Side-chain replacements in a nanobody against a universal stress protein

The target was a universal stress protein from Bacillaceae: MYKKILLASDGSNFALRAADQAIKLASLSRNAVIEVVYVVDLDTSKRDAIYYMDSDIIKEERKKRLKLTEEKIKASGVDYHSSILYGEPGPAIVTYANENKFDIVVLGSRGLNALQEMVLGSVSHKVAKRVQCPVMIVK

The starting nanobody, numbered sequentially along its chain, was: QVQLVESGGGLVQAGGSLRLSCAASGFTLRFTLAAWYRQAPGKEREWVAAIINFGGSTKYADSVKGRFTISRDNAKNTVYLQMNSLKPEDTAVYYCYVDTYDSYWGQGTQVTVSA

In silico complex, binder last:
């Protein structure tokens, strides 16, 4: 059974549907844990550093970006924690998932940055290709 | 206790070189984005260079490409900025910035490039 579940989330509607599926998987097992992963890319890092400058304000704004996803998991009663990674989202998720030996990675087929007409966003494509554990791509 | 401590600044003639260091303590640079910013007197702080652990990429502002190199030594928990072919317009306070969940700024180190 899947006990250590990585949920890659950017706060989008696709990410929220992926959260629903991660919760269903976790509910099938005792003591399953969802780790919610949000990736800050360089453009976001630069905007946050220059616009806010204050570390406490930056921290609070990033918490807001994950709020809906975390609230959904909290309401389900599944144990979870969140991690923020930095870098290019695809490579960051792949490296993190493989190094920490998750049982499954769950993510949406598209994110806020994906082309609307693409079947898979660039992040989900890279994750599916390179992650060593099972991957669930949620449409 | 989290700290970023910059060093390596100073006075240098135009065309010269300096190497800035940013030593991190209280957290690990792995899984972070490390960057250098600079601020000249009377101007806003501007981004100079970044190095990203995931993906291993480096990025540079156009004004410093080909002259500056950012690097990281994870064993020493230190980020570097090698500055070559320095110009008077590079004169500024240089700040180390490490972006993790709890983004951190260093105290800054002065670089002065004389004509």
């Amino acid at each position: 059974m899947y006990k250590k579940i990585l949920l890659a989330s950017d706060g989008s509607n696709f990410a929220l549907r992926a959260a629903d599926q991660a919760i269903k998987l976790a509910s099938l097992s005792r003591n399953a844990v969802i780790e919610v992963v949000y990736v800050v890319d360089l453009d976001t890092s630069k905007r946050d550093a220059i616009y806010y400058m204050d570390s406490d304000i930056i921290k609070e704004e990033r918490k807001k970006r994950l709020k809906l996803t975390e609230e959904k998991i909290k309401a389900s009663g599944v144990d979870y924690h969140s991690s923020i990674l930095y870098g290019e989202p695809g490579p960051a998720i792949v490296t993190y998932a493989n190094e920490n030996k998750f049982d499954i990675v769950v993510l949406g087929s598209r994110g806020l940055n994906a082309l609307q007409e693409m079947v898979l966003g660039s992040v989900s494509h890279k994750v599916a290709k390179r992650v060593q554990c099972p991957v669930m791509i949620v449409k | 206790q989290v700290q970023l401590v910059e060093s390596g600044g100073g006075l240098v003639q135009a065309g010269g070189s300096l190497r800035l260091s940013c030593a991190a303590s209280g957290f690990t640079l792995r899984f972070t984005l490390a960057a250098w910013y600079r601020q000249a007197p009377g101007k806003e702080r501007e981004w100079v260079a970044a190095i990203i652990n995931f993906g291993g990429s480096t990025k540079y502002a156009d004004s410093v490409k080909g002259r500056f190199t950012i690097s990281r030594d994870n064993a020493k928990n230190t980020v570097y900025l090698q500055m070559n072919s320095l110009k008077p317009e590079d004169t500024a306070v240089y700040y180390c910035y490490v972006d993790t969940y709890d983004s951190y700024w260093g105290q800054g180190t002065q670089v002065t490039v004389s004509a």

All structures were computed, and every gain, loss or preservation of binding was predicted rather than measured.

The first variant combined T32->K in the binder's CDR1 with F54->Y in CDR2. T32 had no steady contact, while F54 rested on target T95. Modeling suggested that the binder retained its affinity, so the starting design remained the running best. K32 grazed target Y86, and Y54 spread over target L85, T95 and Y96. Losses elsewhere, including binder R45's contact with target M53, may have offset this broader coverage.

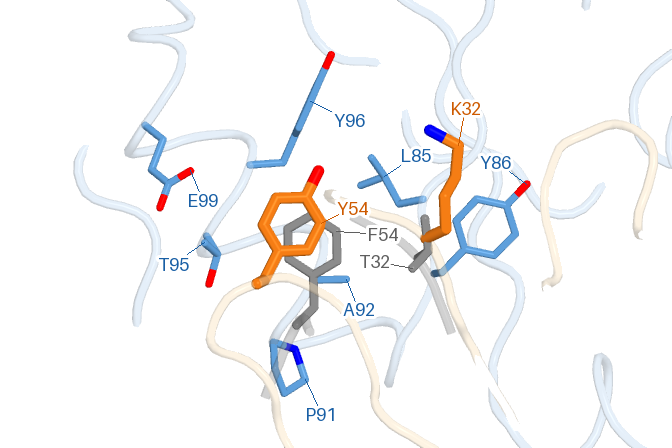
F54->Y and T32->K near target L85, Y86, T95 and Y96, with old side chains gray, new ones orange and target residues blue. Each close-up shows one of several predicted models, with close polar atoms joined by dashes; the discussion ignores those that don't recur across predictions.

Next came A50->W and F54->N in CDR2, where A50 lay against target L42 and F54 against target T95. Predicted binding fell far below the running best. No reliable pose emerged, leaving no contacts to inspect. Tryptophan may have been too large for alanine's place, or asparagine too polar to replace a phenyl ring.

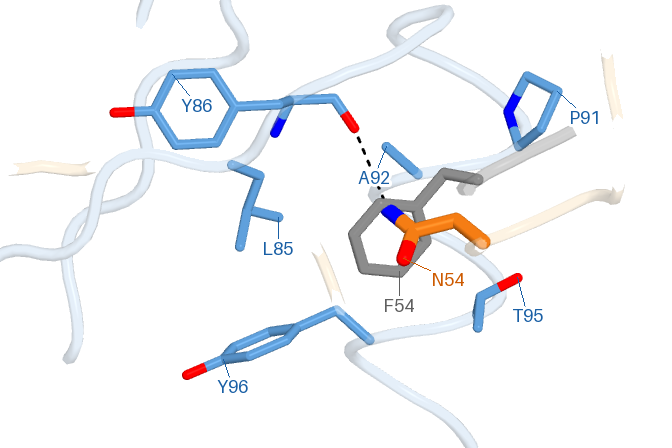
F54->N near target L85, P91, T95 and Y96.

L33->E in CDR1 was paired with D102->E in CDR3. L33 sat on target L42 and S45, and D102 formed a salt bridge with target K59. The predicted effect was strongly unfavorable, and the complex could not be modeled with confidence. D102->E kept its charge, whereas L33->E put a carboxylate where leucine had met a hydrophobic neighbor. That made L33->E the likelier culprit, though it was not tested alone.

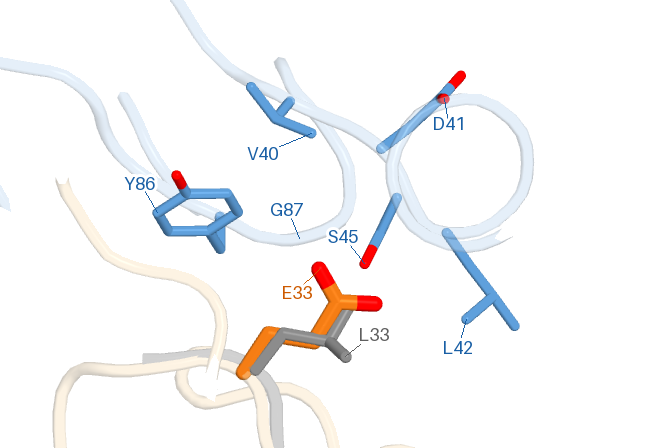
L33->E near target L42, S45 and Y86, with the variant overlaid on the earlier design's pose.

R30->G in CDR1 and G55->P in CDR2 altered positions with no steady hold on the target. In the model, affinity was preserved and the running best stood. G30 made no stable contact either, while P55 settled against target E88 and P91. The loop apparently accepted proline's rigidity without profiting from the added contact.

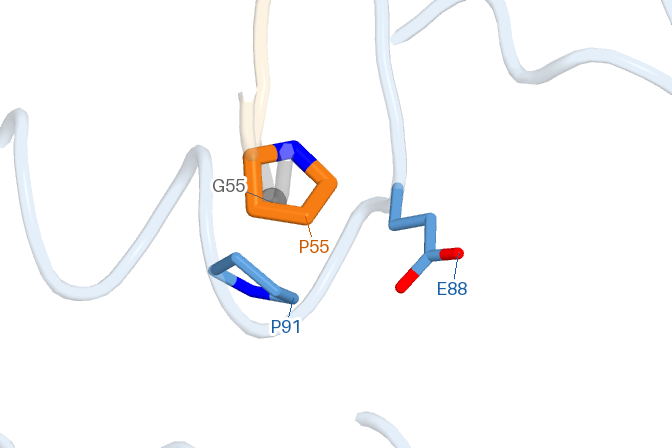
G55->P beside target E88 and P91.

F54->Y returned, this time with T100->N in CDR3. F54 touched target T95, and T100 made a backbone hydrogen bond to target Y86. Predicted binding was flat against the running best. Y54 covered target L85, A92 and T95, while N100 only brushed target Y86. Tyrosine had now been tolerated with two different partners, probably because it kept the ring that lay on this patch.

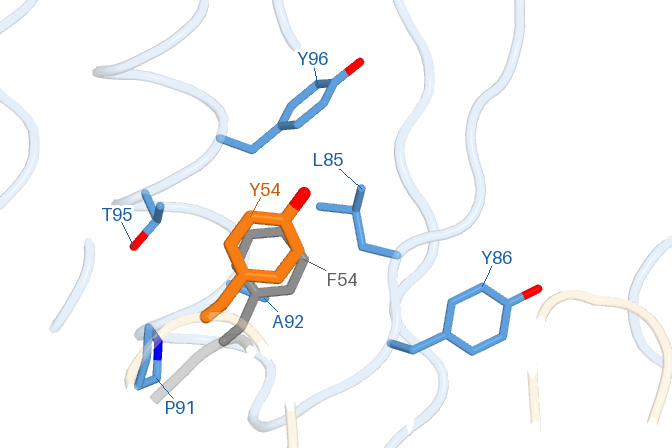
F54->Y near target L85, A92 and T95.

L29->S and R30->K changed neighboring CDR1 residues, neither in steady contact with the target. The computed effect was strongly favorable, and this variant became the running best, carrying both replacements forward. S29 stayed off the target, but K30 formed a salt bridge with target E99, and the unchanged binder F31 now lay on target L85 and Y96. Arginine had also been positive, so charge alone could not explain the gain. The pair probably let the loop settle differently, bringing existing chemistry within reach of the target.

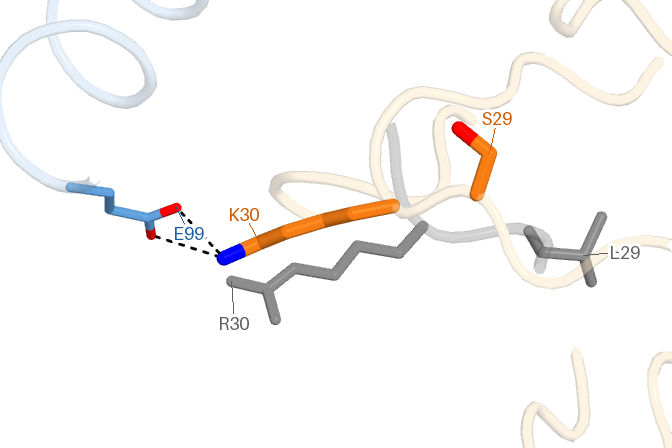
R30->K and L29->S, shown with target E99.

F54->S was then combined with S103->K in CDR3. F54 now only skimmed target P91 and T95, while S103 touched target I58 and hydrogen-bonded through its backbone to target S55. Modeling suggested a large loss of affinity. The binder adopted another pose, with S54 hydrogen-bonded to target E99 and K103 meeting target D54, D56 and K59, including a salt bridge to D56. These polar contacts apparently failed to compensate for abandoning the earlier fit.

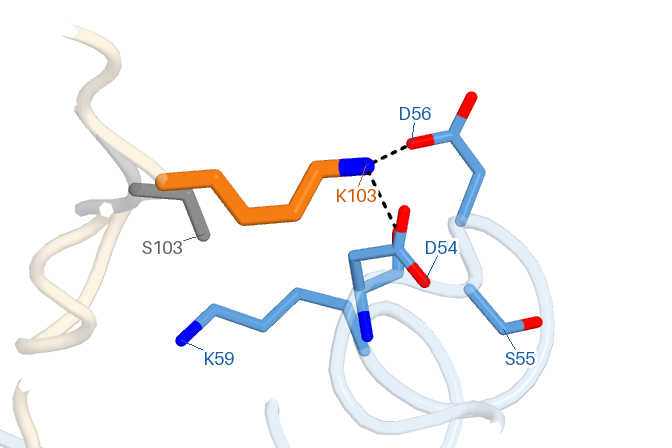
S103->K near target D54, S55, D56 and K59, with the old binder overlaid on the new pose.

F31->Y and I52->L were both chemically conservative. F31 lay on target L85 and Y96, and I52, in CDR2, on target G87. Predicted binding dropped far below the running best. Y31 kept the same partners, L52 reached target E88 as well as G87, and binder K59 gained a salt bridge to target E88. The contacts did not explain the loss, although a poorly accommodated hydroxyl or leucine's different branching could have contributed.

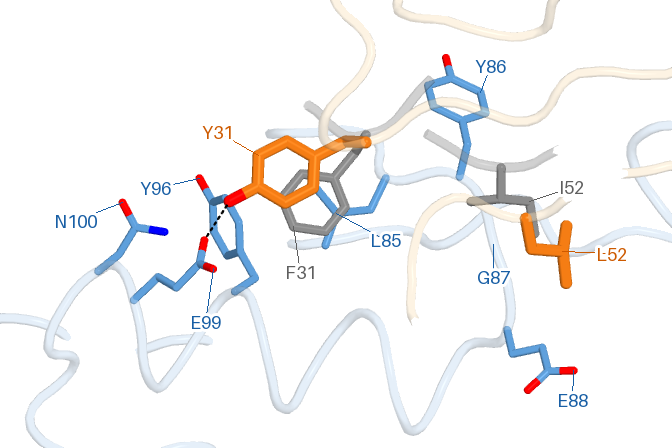
F31->Y and I52->L near target L85, G87, E88 and Y96.

Y97->E and D99->Y both fell in CDR3. Y97 rested on target A49, while D99 hydrogen-bonded to target S45, formed a salt bridge with target R62 and touched target Y86. The modeled effect was strongly unfavorable. In a changed pose, E97 touched target M53 and paired with target K59, and Y99 lay against target K59, I84 and Y86. Exchanging the places of ring and acid probably dismantled an arrangement in which each had suitable partners.

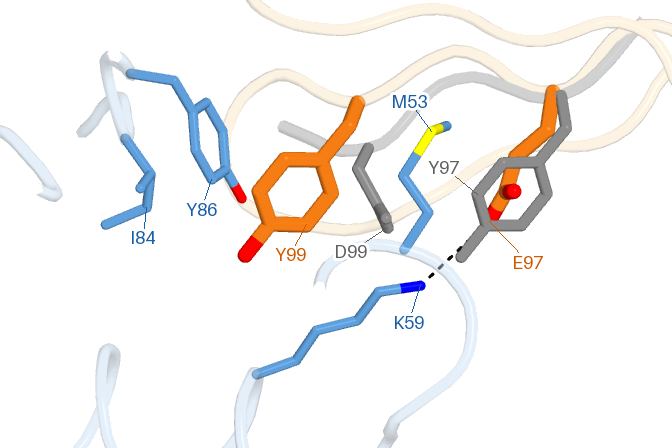
D99->Y and Y97->E near target M53, K59, I84 and Y86, with the old binder overlaid on the new pose.

F31->W came with D102->N. F31 was seated on target L85 and Y96, and D102 paired with target K59. The binder was predicted to lose much of its affinity, and no dependable pose was found. Asparagine could not maintain a salt bridge, and tryptophan may have crowded the space that phenylalanine filled. Either could have been responsible.

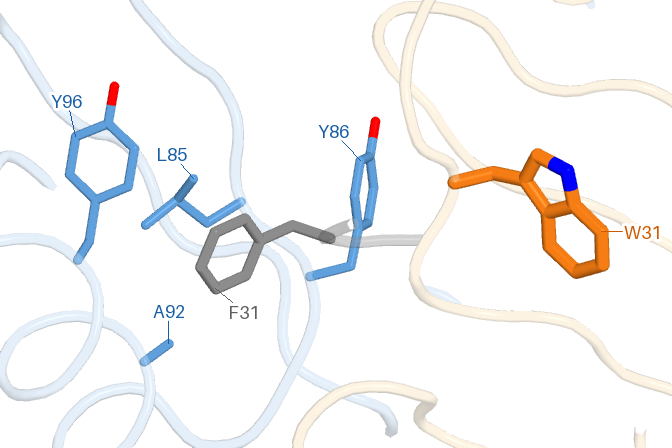
F31->W near target L85, Y86, A92 and Y96, with the variant overlaid on the earlier design's pose.

T100->M and S103->Q lengthened CDR3 residues whose backbones bonded to target Y86 and S55, respectively; S103 also touched target I58. Computed binding was far down on the running best. Both backbone bonds survived, and Q103 added a side-chain hydrogen bond to target S55, but the binder's framework W105 lost its bond to the backbone of target M53. The extra bulk may have nudged the loop and adjoining framework out of place.

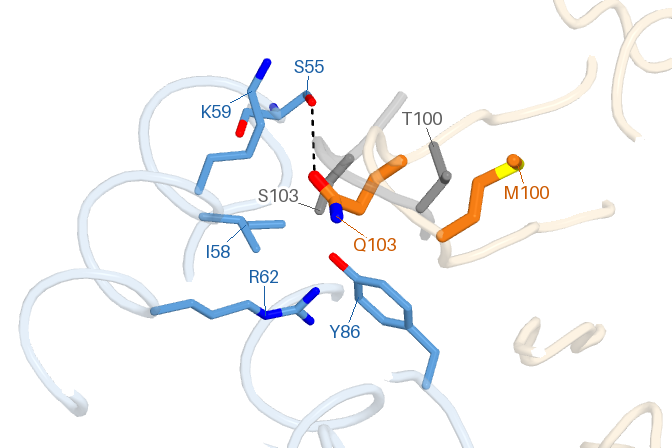
S103->Q and T100->M near target S55, I58, R62 and Y86.

F54->L was paired with Y101->S in CDR3. F54 only grazed target P91 and T95, and Y101 was similarly loose against target I84 and Y86. The predicted effect was favorable, and this variant became the running best, with both replacements kept. L54 nestled against target P91 and T95, S101 brushed target Y86, and binder F31 gained a backbone-to-backbone hydrogen bond with that same tyrosine. Leucine may have fitted the patch more snugly than a rigid ring while keeping its nonpolar character.

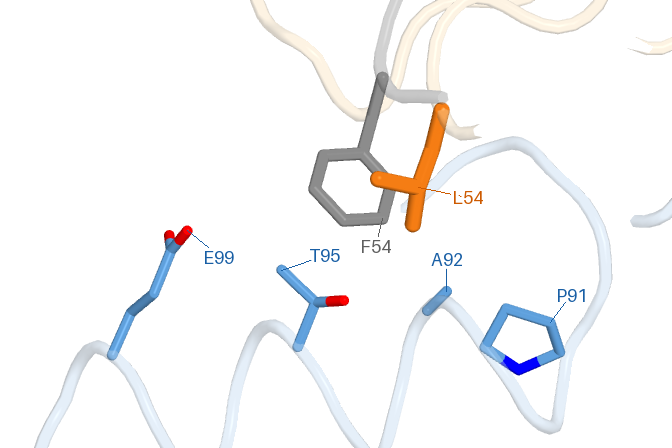
F54->L near target P91, A92, T95 and E99.

K30->R and I52->V followed, with K30 bridged to target E99 and I52 resting on target G87. Modeling suggested that affinity held steady, and neither was adopted. R30 kept the salt bridge and V52 the contact. Either positive residue apparently served in this loop, hinting that L29->S had mattered in the earlier gain. Valine shares isoleucine's branching next to the backbone, which leucine lacks, and that may explain why it was tolerated.

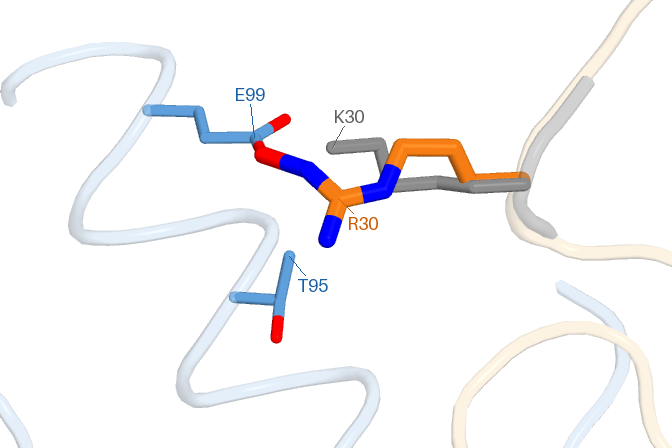
K30->R beside target T95 and E99.

S101->Y and Y104->A altered CDR3 residues in only glancing contact with target Y86 and S55, respectively. Predicted binding was level with the running best, which stayed in place. Both new residues remained just as peripheral, suggesting that neither side chain carried much load. Restoring Y101 without evident cost also pointed to L54 as the more useful half of the earlier pair, although Y104->A clouded the comparison.

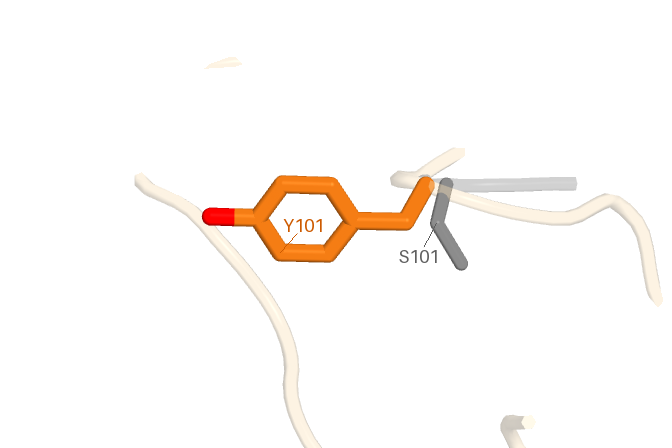
S101->Y, with no target residue close enough to be drawn.

S29->I and G55->E replaced binder residues that lacked steady target contacts. The computed effect was unfavorable. I29 stayed off the target, and E55 skimmed the like-charged target E88. Binder L33 gained neighbors, but K30 lost its bridge to target E99, and F31 lost both its contact with target L85 and its backbone bond to target Y86. A bulky hydrophobic residue at 29 may have undone the CDR1 arrangement, though charge repulsion at 55 could also have contributed.

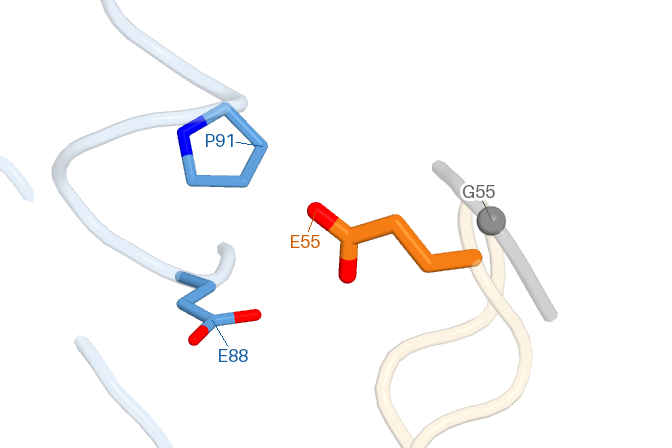
G55->E beside target E88 and P91.

S57->R in CDR2 accompanied Y104->Q in CDR3. S57 lightly touched target E88, as Y104 did target S55. The binder was predicted to retain its affinity, leaving the running best unchanged. R57 formed a salt bridge with target E88, Q104 stayed marginal, and binder S103 lost its backbone bond to target S55 while gaining a hydrogen bond to target R62. Salt bridges at an interface's edge often add little, since water already satisfies both charges.

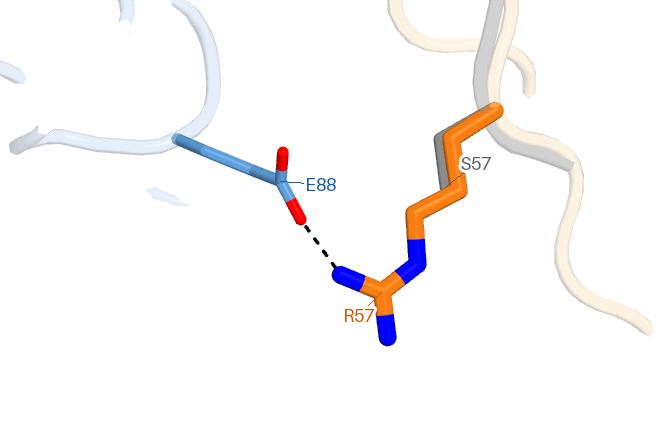
S57->R beside target E88.

K30->R was also tried with S103->G. K30 paired with target E99, and the backbone of S103 bonded to target S55. Predicted binding fell below the running best, although both interactions persisted. Because R30 had been tolerated before, glycine was the likelier cause. The contacts offered no clear reason, but removing serine's side chain may have made CDR3 too flexible.

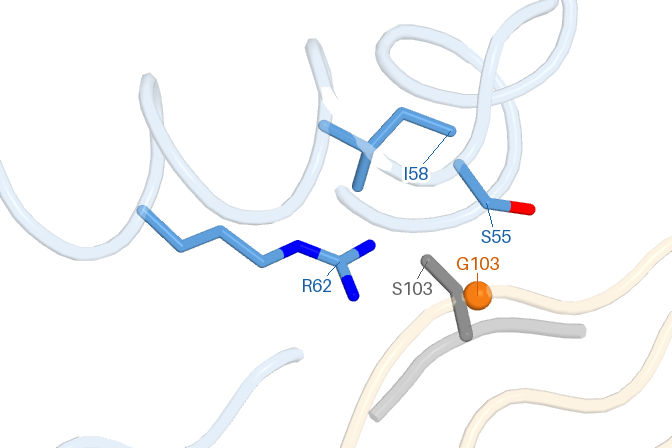
S103->G near target S55, I58 and R62.

The overall best design carried L29->S, R30->K, F54->L and Y101->S. It had a confidently modeled interface and was predicted to bind far better than the start. Its sequence was: QVQLVESGGGLVQAGGSLRLSCAASGFTSKFTLAAWYRQAPGKEREWVAAIINLGGSTKYADSVKGRFTISRDNAKNTVYLQMNSLKPEDTAVYYCYVDTSDSYWGQGTQVTVSA

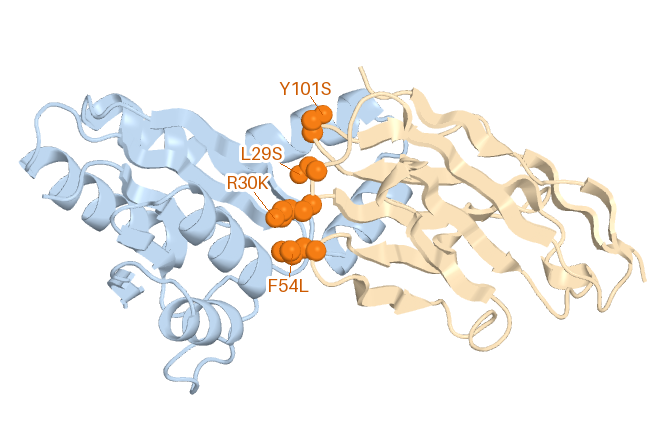
The whole final complex, with the target pale blue, the binder pale orange and side chains that differ from the start as orange spheres.

Against this target, the predictions favored a CDR1 with small, polar S29, a positive residue at 30 facing target E99, and phenylalanine at 31 on target L85, A92, T95 and Y96. In CDR2 they favored isoleucine or valine at 52 over target G87, and leucine at 54 on target P91 and T95. Binder L33 and A50 supplied nonpolar cover for target L42, while Y37, R45, W47, Y97 and W105 lined the target stretch from K46 to M53. In CDR3, the preferred design kept acidic D99 and D102 opposite target R62 and K59, with serine at 103 beside target S55. Binder positions 57, 101 and 104 appeared permissive.

The predictions disfavored variants that enlarged binder position 31 or 50, put charge at 33, placed small polar residues at 54, altered D99 or D102, or departed from serine at 103. Each came from paired replacements, so individual blame remained an inference. Overall, the models favored well-seated loops and closely fitting side chains over simply adding contacts.